Antibody variants against methylated-DNA--protein-cysteine methyltransferase

The starting design was an antibody Fv that sat across the C-terminal tail and nearby helices of its target, methylated-DNA--protein-cysteine methyltransferase. All structures and outcomes here are a model's predictions, plausible but never checked by measurement.

Target sequence: MNTQTEFSQEVLKLIKSIPRGKVITYGDIARLAGHPHGARGVGWLLHSCTKSHNLPWQRVLKSRGALSFPANSHHYLLQKELLEKEDIIIINGHVDLKKYSWDGEP

Starting design: VH: QVQLVQSGAEVKKPGASVKVSCKASGYSSAFISMHWVRQAPGQGLEWMGRINLQRGETKYAPRLQDRVTMTRDTSTSTVYMELSSLRSEDTAVYYCARLALIRYDYWGQGTTVTVSS VL: DVVMTQSPLSLPVTLGQPASISCKSSQSRVRSNPPVVFNWFQQRPGQSPRRLIYEVRKDKSGVPDRFSGSGSGTDFTLKISRVEAEDVGVYYCMQRTPNQNTFGQGTRLEIK

Modelled complex:
């Protein structure tokens, strides 16, 4: 995937801007970037760019607030731990999006 | 493509209230905020507040917080701004705007509200 | 209690010449958290405003390359490298915070 496209640059800026204590889904990032069908591209960017851009990957969730990895996997437990350090409550592998979702405001 | 369409011009007397609507068309922006900005004749822009369309959560400019109320109807993708206890200095064009963090901003066409006796 | 002060308020410019608009926030430089989010807007005669710059620095597709932003702390500048007739209008800076946004008073750009 070309990380120099307008979409890639916008998505990376959005992910970097997610405030501590807020979360957002892959699909909603894509919608904020003006590409409502781009959720797969958001996932690829997180996979390929998190280390190099120091992205707050833990704040990006699957639909309906599900953590991004298989239950009890290493990355699942790490994501859970990082979110809990941000005072985000996780119940049955889900974050309450009505309470914690980011709306794209600084 | 997103469009913001506002309700028509209003003429009000001092002490009355006005409620301006802003309907978003295009794909969903229900989880984002809508901003309200007004401009009195010959004057600059004044930010009035914002409302989160999904949660209904509001933030108001301190100068206006006692008189402004913002609401939304998620089923019609419409937000409302109501300003009470109108004064002549509230005569202005009222805009709704989507001010995303990155480049995409959308503005309504503006609604003229005239407050005169 | 944030005030955004623009200068100049009136800016007559000859076509093809550069223009520069300054904006200063009343917030203290000691405070850097959260980081300042800063926008520039253009309002052409008879039109709704539009955003030119959504970051301190230069922005985006859809905005001509002759527009650029710069600044740090509480001091920000919008530059137009070569003014064109379509650039006539009023320019506003805006500071964004989680609880409120604050516009500058505007700078009227005119061709002379």
């Amino acid at each position: 995937m070309n990380t120099q496209t307008e979409f890639s640059q916008e998505v990376l800026k959005l992910i970097k801007s997610i405030p501590r204590g807020k979360v957002i889904t892959y699909g909603d990032i894509a919608r904020l970037a003006g590409h409502p069908h781009g959720a797969r591209g958001v996932g690829w960017l997180l996979h390929s760019c998190t280390k190099s851009h120091n992205l707050p990957w833990q704040r990006v969730l699957k639909s309906r607030g599900a953590l991004s990895f298989p239950a009890n996997s290493h990355h699942y437990l790490l994501q859970k731990e990082l979110l809990e350090k941000e005072d985000i409550i996780i119940i049955n592998g889900h974050v309450d999006l009505k309470k914690y979702s980011w709306d794209g405001e600084p | 493509q997103v469009q913001l369409v506002q309700s028509g011009a209003e003429v009000k007397k001092p002490g009355a209230s006005v409620k301006v609507s802003c309907k978003a068309s295009g794909y969903s922006s229900a989880f984002i905020s809508m901003h309200w900005v007004r401009q009195a004749p010959g004057q600059g822009l004044e930010w009035m507040g914002r409302i989160n369309l999904q949660r209904g959560e509001t933030k108001y400019a301190p100068r206006l917080q006692d008189r402004v109320t913002m609401t939304r109807d998620t089923s019609t993708s419409t937000v409302y701004m109501e300003l009470s206890s109108l004064r002549s200095e509230d005569t202005a064009v009222y805009y709704c705007a989507r001010l995303a963090l990155i480049r995409y901003d959308y503005w309504g066409q503006g609604t003229t509200v005239t407050v005169s006796s | 209690d944030v005030v955004m002060t623009q200068s100049p308020l009136s800016l007559p410019v000859t076509l093809g010449q550069p223009a520069s608009i300054s904006c200063k926030s009343s917030q203290s430089r000691v405070r850097s958290n959260p980081p300042v989010v800063f926008n520039w807007f253009q309002q052409r005669p008879g039109q709704s405003p539009r955003r030119l710059i959504y970051e301190v620095r230069k922005d985006k597709s859809g905005v001509p390359d002759r527009f650029s932003g710069s600044g740090s702390g509480t001091d920000f500048t919008l530059k137009i490298s070569r003014v064109e007739a379509e650039d006539v209008g009023v320019y506003y800076c805006m500071q964004r915070t989680p609880n409120q946004n604050t516009f500058g008073q505007g700078t009227r750009l005119e061709i002379k």

Antibody residues are marked HC (heavy chain) or LC (light chain), and unmarked residues belong to the target. Numbering runs sequentially along each chain.

At the target's acidic tail, HC R50 formed a salt bridge with D103, and LC R96 with E105. From CDR-H3, HC L101 nestled against L14, W102 and P106, while HC R103 paired with the helix residues E6 and E10. LC E55 met K13 nearby. Each candidate was built on, and compared with, the best design so far, called the template.

Candidate 1. HC F31N replaced a CDR-H1 phenylalanine that lay against D28. The change was predicted to boost binding and entered the template. The asparagine hydrogen-bonded to S101 and the W102 backbone and touched D103, while HC R98 gained a salt bridge with E105. These polar contacts were probably worth more than an aromatic ring beside an acidic side chain.

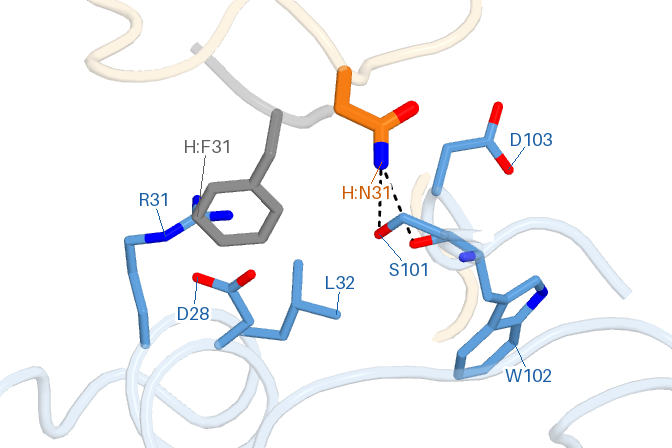
HC F31N, with the old side chain in gray, the new one in orange, and target residues including D28, S101, W102 and D103 in blue. Here and below, any dashes link polar atoms that lie close in one sampled model; a bond that most other predictions lack is treated as absent in the text.

Candidate 2. HC R55W + HC R103Y + LC K60L replaced three basic residues. HC R55 had contacted K99 and the S101 backbone, HC R103 had paired with E10 and touched A33 and G34, and LC K60 had paired with E6. The predicted effect was negative. The tryptophan rested on L97 and K98 and the tyrosine on E10, while the leucine made no lasting contact. Packing apparently did not repay the lost salt bridges and hydrogen bonds.

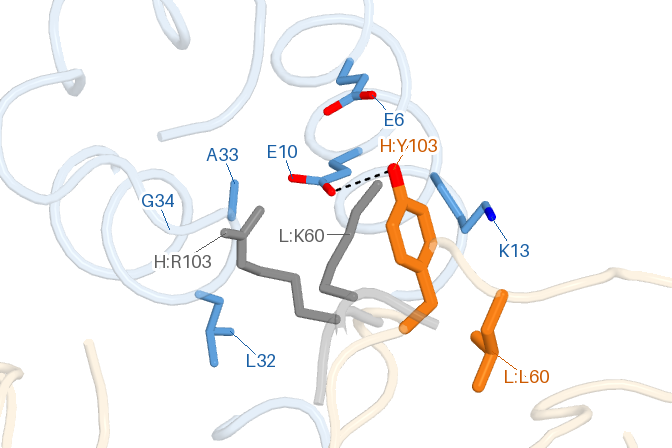
HC R103Y and LC K60L with target E6, E10, A33 and G34.

Candidate 3. HC I32G removed a CDR-H1 side chain that only grazed D103. The calculation strongly disfavored it. The antibody shifted on the target, and HC N31 lost its hydrogen bond to S101 and its packing on D103. The isoleucine may support the loop's shape, a job that flexible glycine would do poorly.

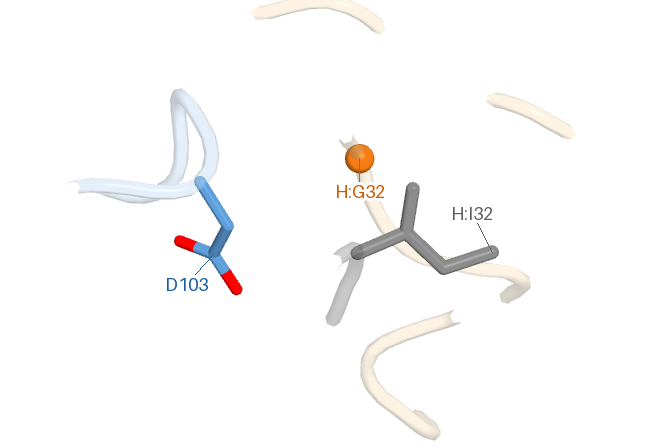
HC I32G beside target D103.

Candidate 4. HC I32A shortened the same isoleucine, at the edge of D103, to a methyl group. This was predicted to diminish binding greatly. The pose moved again, and HC R98 lost its salt bridge with E105. Since alanine is less flexible than glycine, missing bulk is the likelier explanation for both results.

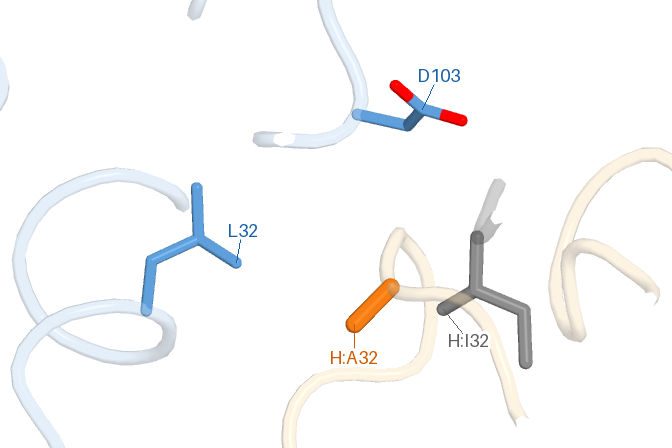
HC I32A with target L32 and D103.

Candidate 5. HC E57L + HC L101W + HC R103Y altered the salt-bridge partner of K22, the leucine against K13, W102 and P106, and the arginine paired with E10. The predicted effect was strongly negative. The tryptophan reached L14, S17, W102 and G104, the tyrosine lay on L32, and HC L57 found no steady partner. Losing the charge pairs probably hurt, and the large indole may also have disturbed the fit around E105, where other contacts disappeared.

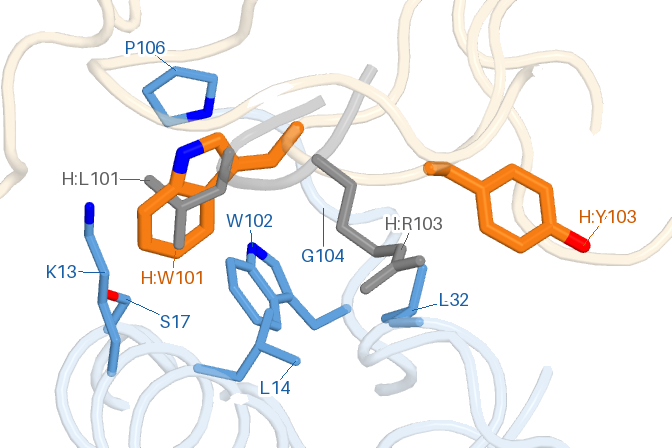
HC L101W and HC R103Y among target L14, S17, L32, W102, G104 and P106.

Candidate 6. HC Q54K + HC R103E + LC K60R changed a glutamine that brushed K98 and the residues paired with E10 and E6. The combination was heavily disfavored by the calculation. HC E103 settled on L32, neither new basic residue held a contact, and LC E55 lost its salt bridge with K13. Bringing a negative charge toward an acidic helix is a plausible cause, though that change was not tested alone.

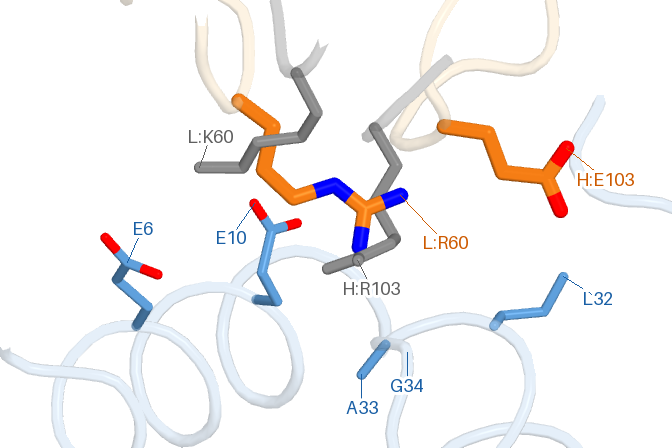
HC R103E and LC K60R with target E6, E10, L32, A33 and G34.

Candidate 7. HC N31F + HC I102M replaced the asparagine bonded to S101 and W102 and an isoleucine lying on E10 and L14. The pair was predicted to diminish binding. The phenylalanine returned to D28, the methionine turned to L32, and HC R103 traded E10 for E6. The cost could have come from the lost hydrogen bonds, the lost packing on L14, or both.

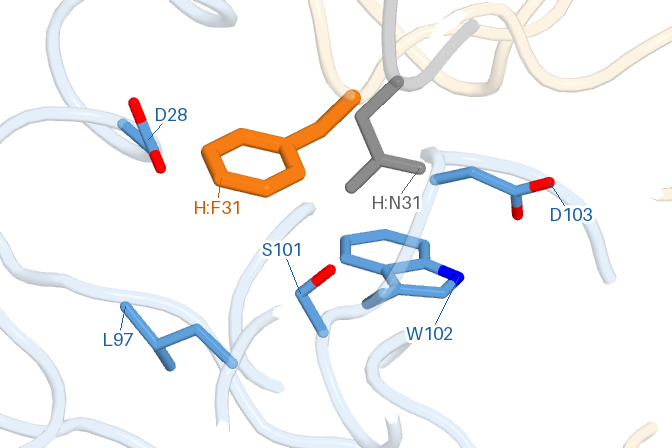
HC N31F with target D28, L97, S101, W102 and D103.

Candidate 8. HC M34I + LC N101Q changed two residues that had no steady contact with the target. The calculation favored the pair, and this became the template. HC I34 stayed out of contact, and LC Q101 only skimmed P106. Elsewhere, HC R50 gained a hydrogen bond to the P106 backbone, HC L101 reached L14 and HC I102 reached A33, although some packing on E105 and E6 was lost. The benefit may have been indirect, through the way the loops settled.

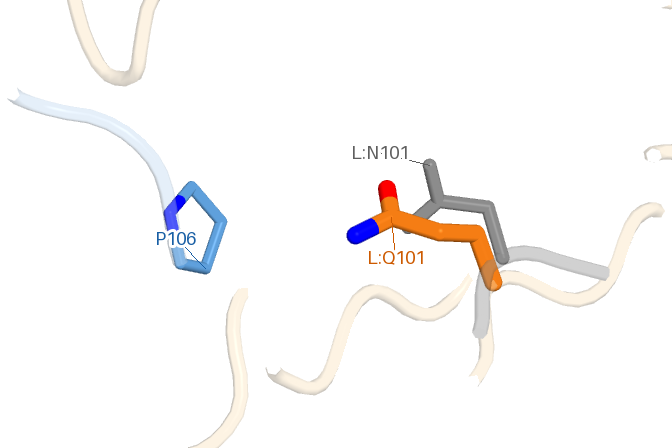
LC N101Q beside target P106.

Candidate 9. HC Q54P replaced the CDR-H2 glutamine that lightly touched K98. Predicted binding was essentially unchanged, so the template was kept. The proline made no lasting contact, and neighboring HC R55 gained packing on K99. The loop seemed to tolerate a stiffer backbone here.

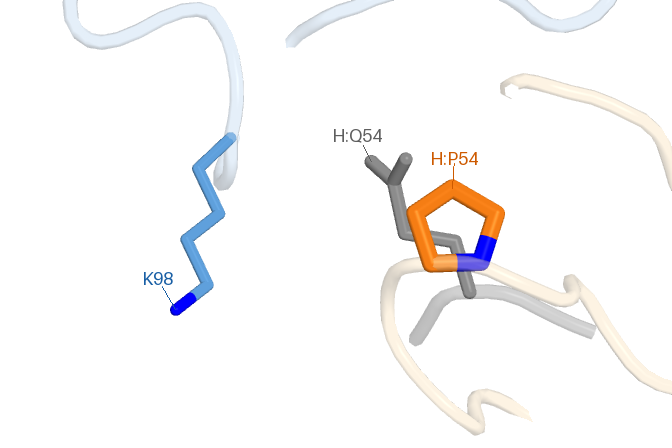
HC Q54P beside target K98.

Candidate 10. HC L101I + HC R103S changed the leucine contacting K13, L14, W102, G104 and P106, and the arginine contacting E10, A33 and G34. Binding was predicted to diminish sharply. The isoleucine stayed on the tail but left K13 and L14, the serine held no contact, and LC E55 parted from K13. Together, the changes appear to have loosened the hold on the target's N-terminal helix.

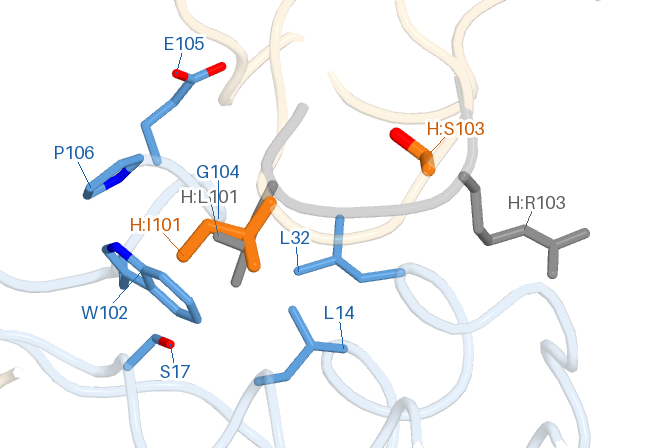
HC L101I and HC R103S with target L14, L32, W102, G104, E105 and P106.

Candidate 11. HC R98Y + HC A100D + HC L101I replaced an arginine paired with E105, an alanine grazing G104 and E105, and the leucine spanning helix and tail. The predicted effect was negative. The tyrosine and aspartate merely brushed L32, and the isoleucine kept only W102 and P106. A more negative CDR-H3 probably suited the acidic tail less well, and isoleucine, which branches closer to the backbone than leucine, again missed L14.

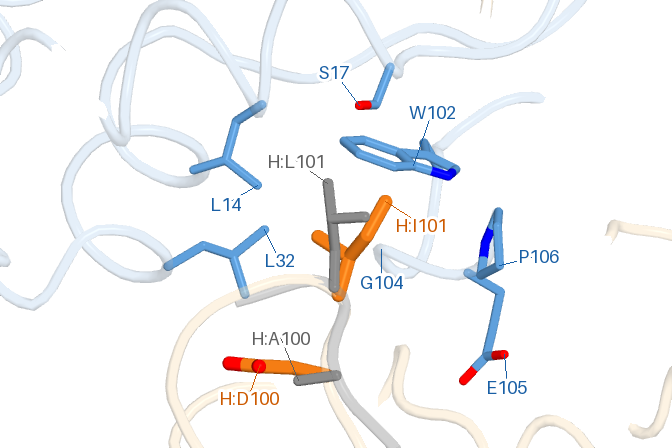
HC L101I and HC A100D with target L14, L32, W102, G104, E105 and P106.

Candidate 12. HC A100Q + HC R103K + LC P98D altered the alanine near G104 and E105, the arginine paired with E10, and a proline resting on P106. The calculation was about neutral, and the template stood. The lysine formed salt bridges with E6 and E10, while the glutamine and aspartate made only glancing contacts. This suggests that positive charge matters more at HC position 103 than arginine's particular shape.

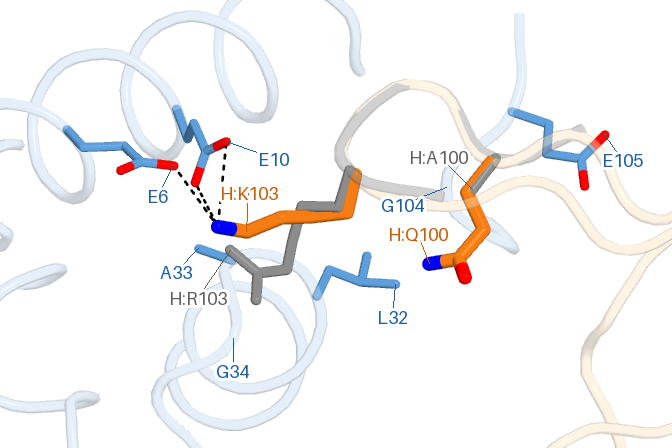
HC R103K and HC A100Q with target E6, E10, A33, G104 and E105.

Candidate 13. HC N31F + HC R50G + LC P98L replaced the asparagine bonded to S101 and W102, the arginine bonded to the P106 backbone, and the proline against P106. The predicted effect was positive, and all three changes passed into the template. This time the phenylalanine lay on L97, K98 and S101 instead of D28. The glycine made no steady contact and the leucine only grazed P106, but HC Q54 gained packing on K98 and HC R55 bonded to the K99 backbone. The accompanying changes may have let the ring reach a more hydrophobic surface, though no single change can be credited.

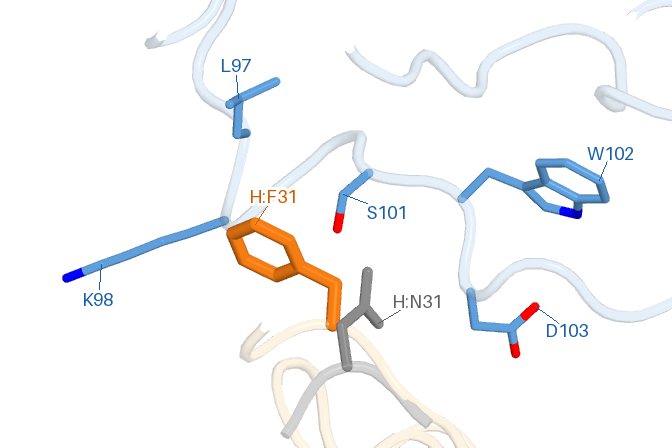
HC N31F with target L97, K98, S101, W102 and D103.

Candidate 14. HC R55Q + HC Y104S + LC Y54N changed an arginine bonded to the backbone of K98, K99 and S101, a tyrosine covering L32 and G34, and a framework tyrosine bonded to E10. The set was strongly disfavored by the calculation. The antibody could not be placed reliably, so its new contacts are unknown. Shortening side chains at separate parts of the interface may have removed too much support at once.

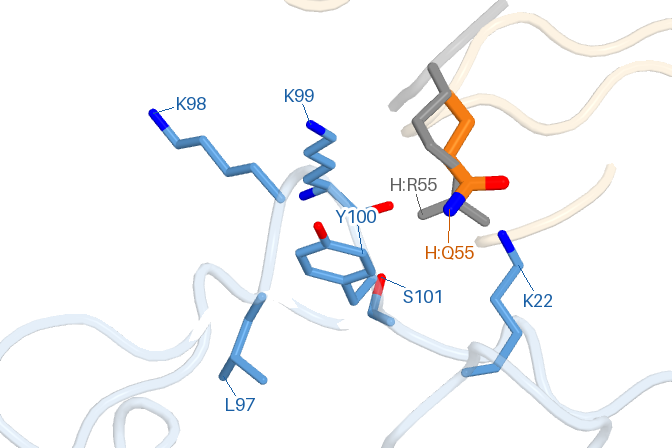
HC R55Q, with the variant laid onto the template's pose, near target K22, K98, K99 and S101.

Candidate 15. HC S28T + HC S33N + LC R96K altered serines hydrogen-bonded to R31 and D103, respectively, and an arginine that paired with E105 and lay on P106. The predicted effect was large and negative. The new residues kept those polar contacts, but LC K96 did not pack against P106. HC F31 also left L97 and K98, and HC L101 left W102. Even chemically similar replacements seem able to spoil the surrounding packing.

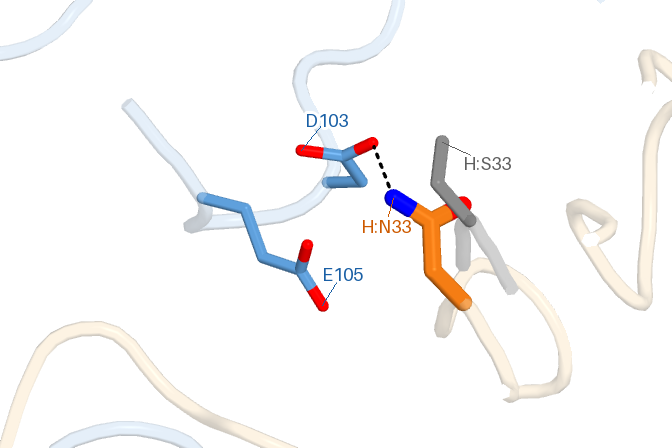
HC S33N with target D103 and E105.

The best design overall was candidate 13, which the calculation favored over the start by a wide margin. Its net changes were HC M34I + HC R50G + LC P98L + LC N101Q, since HC position 31 had returned to phenylalanine. Its interface was predicted with confidence.

Final design: VH: QVQLVQSGAEVKKPGASVKVSCKASGYSSAFISIHWVRQAPGQGLEWMGGINLQRGETKYAPRLQDRVTMTRDTSTSTVYMELSSLRSEDTAVYYCARLALIRYDYWGQGTTVTVSS VL: DVVMTQSPLSLPVTLGQPASISCKSSQSRVRSNPPVVFNWFQQRPGQSPRRLIYEVRKDKSGVPDRFSGSGSGTDFTLKISRVEAEDVGVYYCMQRTLNQQTFGQGTRLEIK

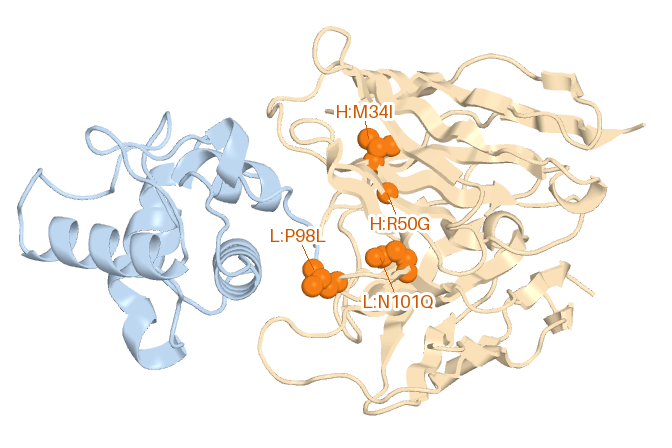
The whole final complex, with the target in pale blue, the antibody in pale orange, and side chains that differ from the start as orange spheres.

Against this target, the predictions favor a binder that holds the tail and the N-terminal helix together, with matching charges on each. That means arginine or lysine at HC 103 for E6 and E10, arginines at HC 98 and LC 96 for E105, and glutamate at LC 55 for K13. Between these regions, they favor the aliphatic side chains of HC L101, spanning L14, W102 and P106, and HC I102, lying along the helix.

Around that core, the favored design uses HC S33 and HC H35 to hydrogen-bond to the tail, HC R55 to reach the backbone of K98, K99 and S101, and HC Y104 to cover L32 and G34. The preference at HC 31 depends on context: designs with asparagine fared better than those with phenylalanine against D28, yet the best had phenylalanine against L97 and K98.

The predictions argue most directly against shrinking HC I32, despite its slight contact with the target. They also discourage a neutral or acidic residue at HC 103, tryptophan or isoleucine at HC 101, and replacing HC R55, although each of these was seen only alongside other changes.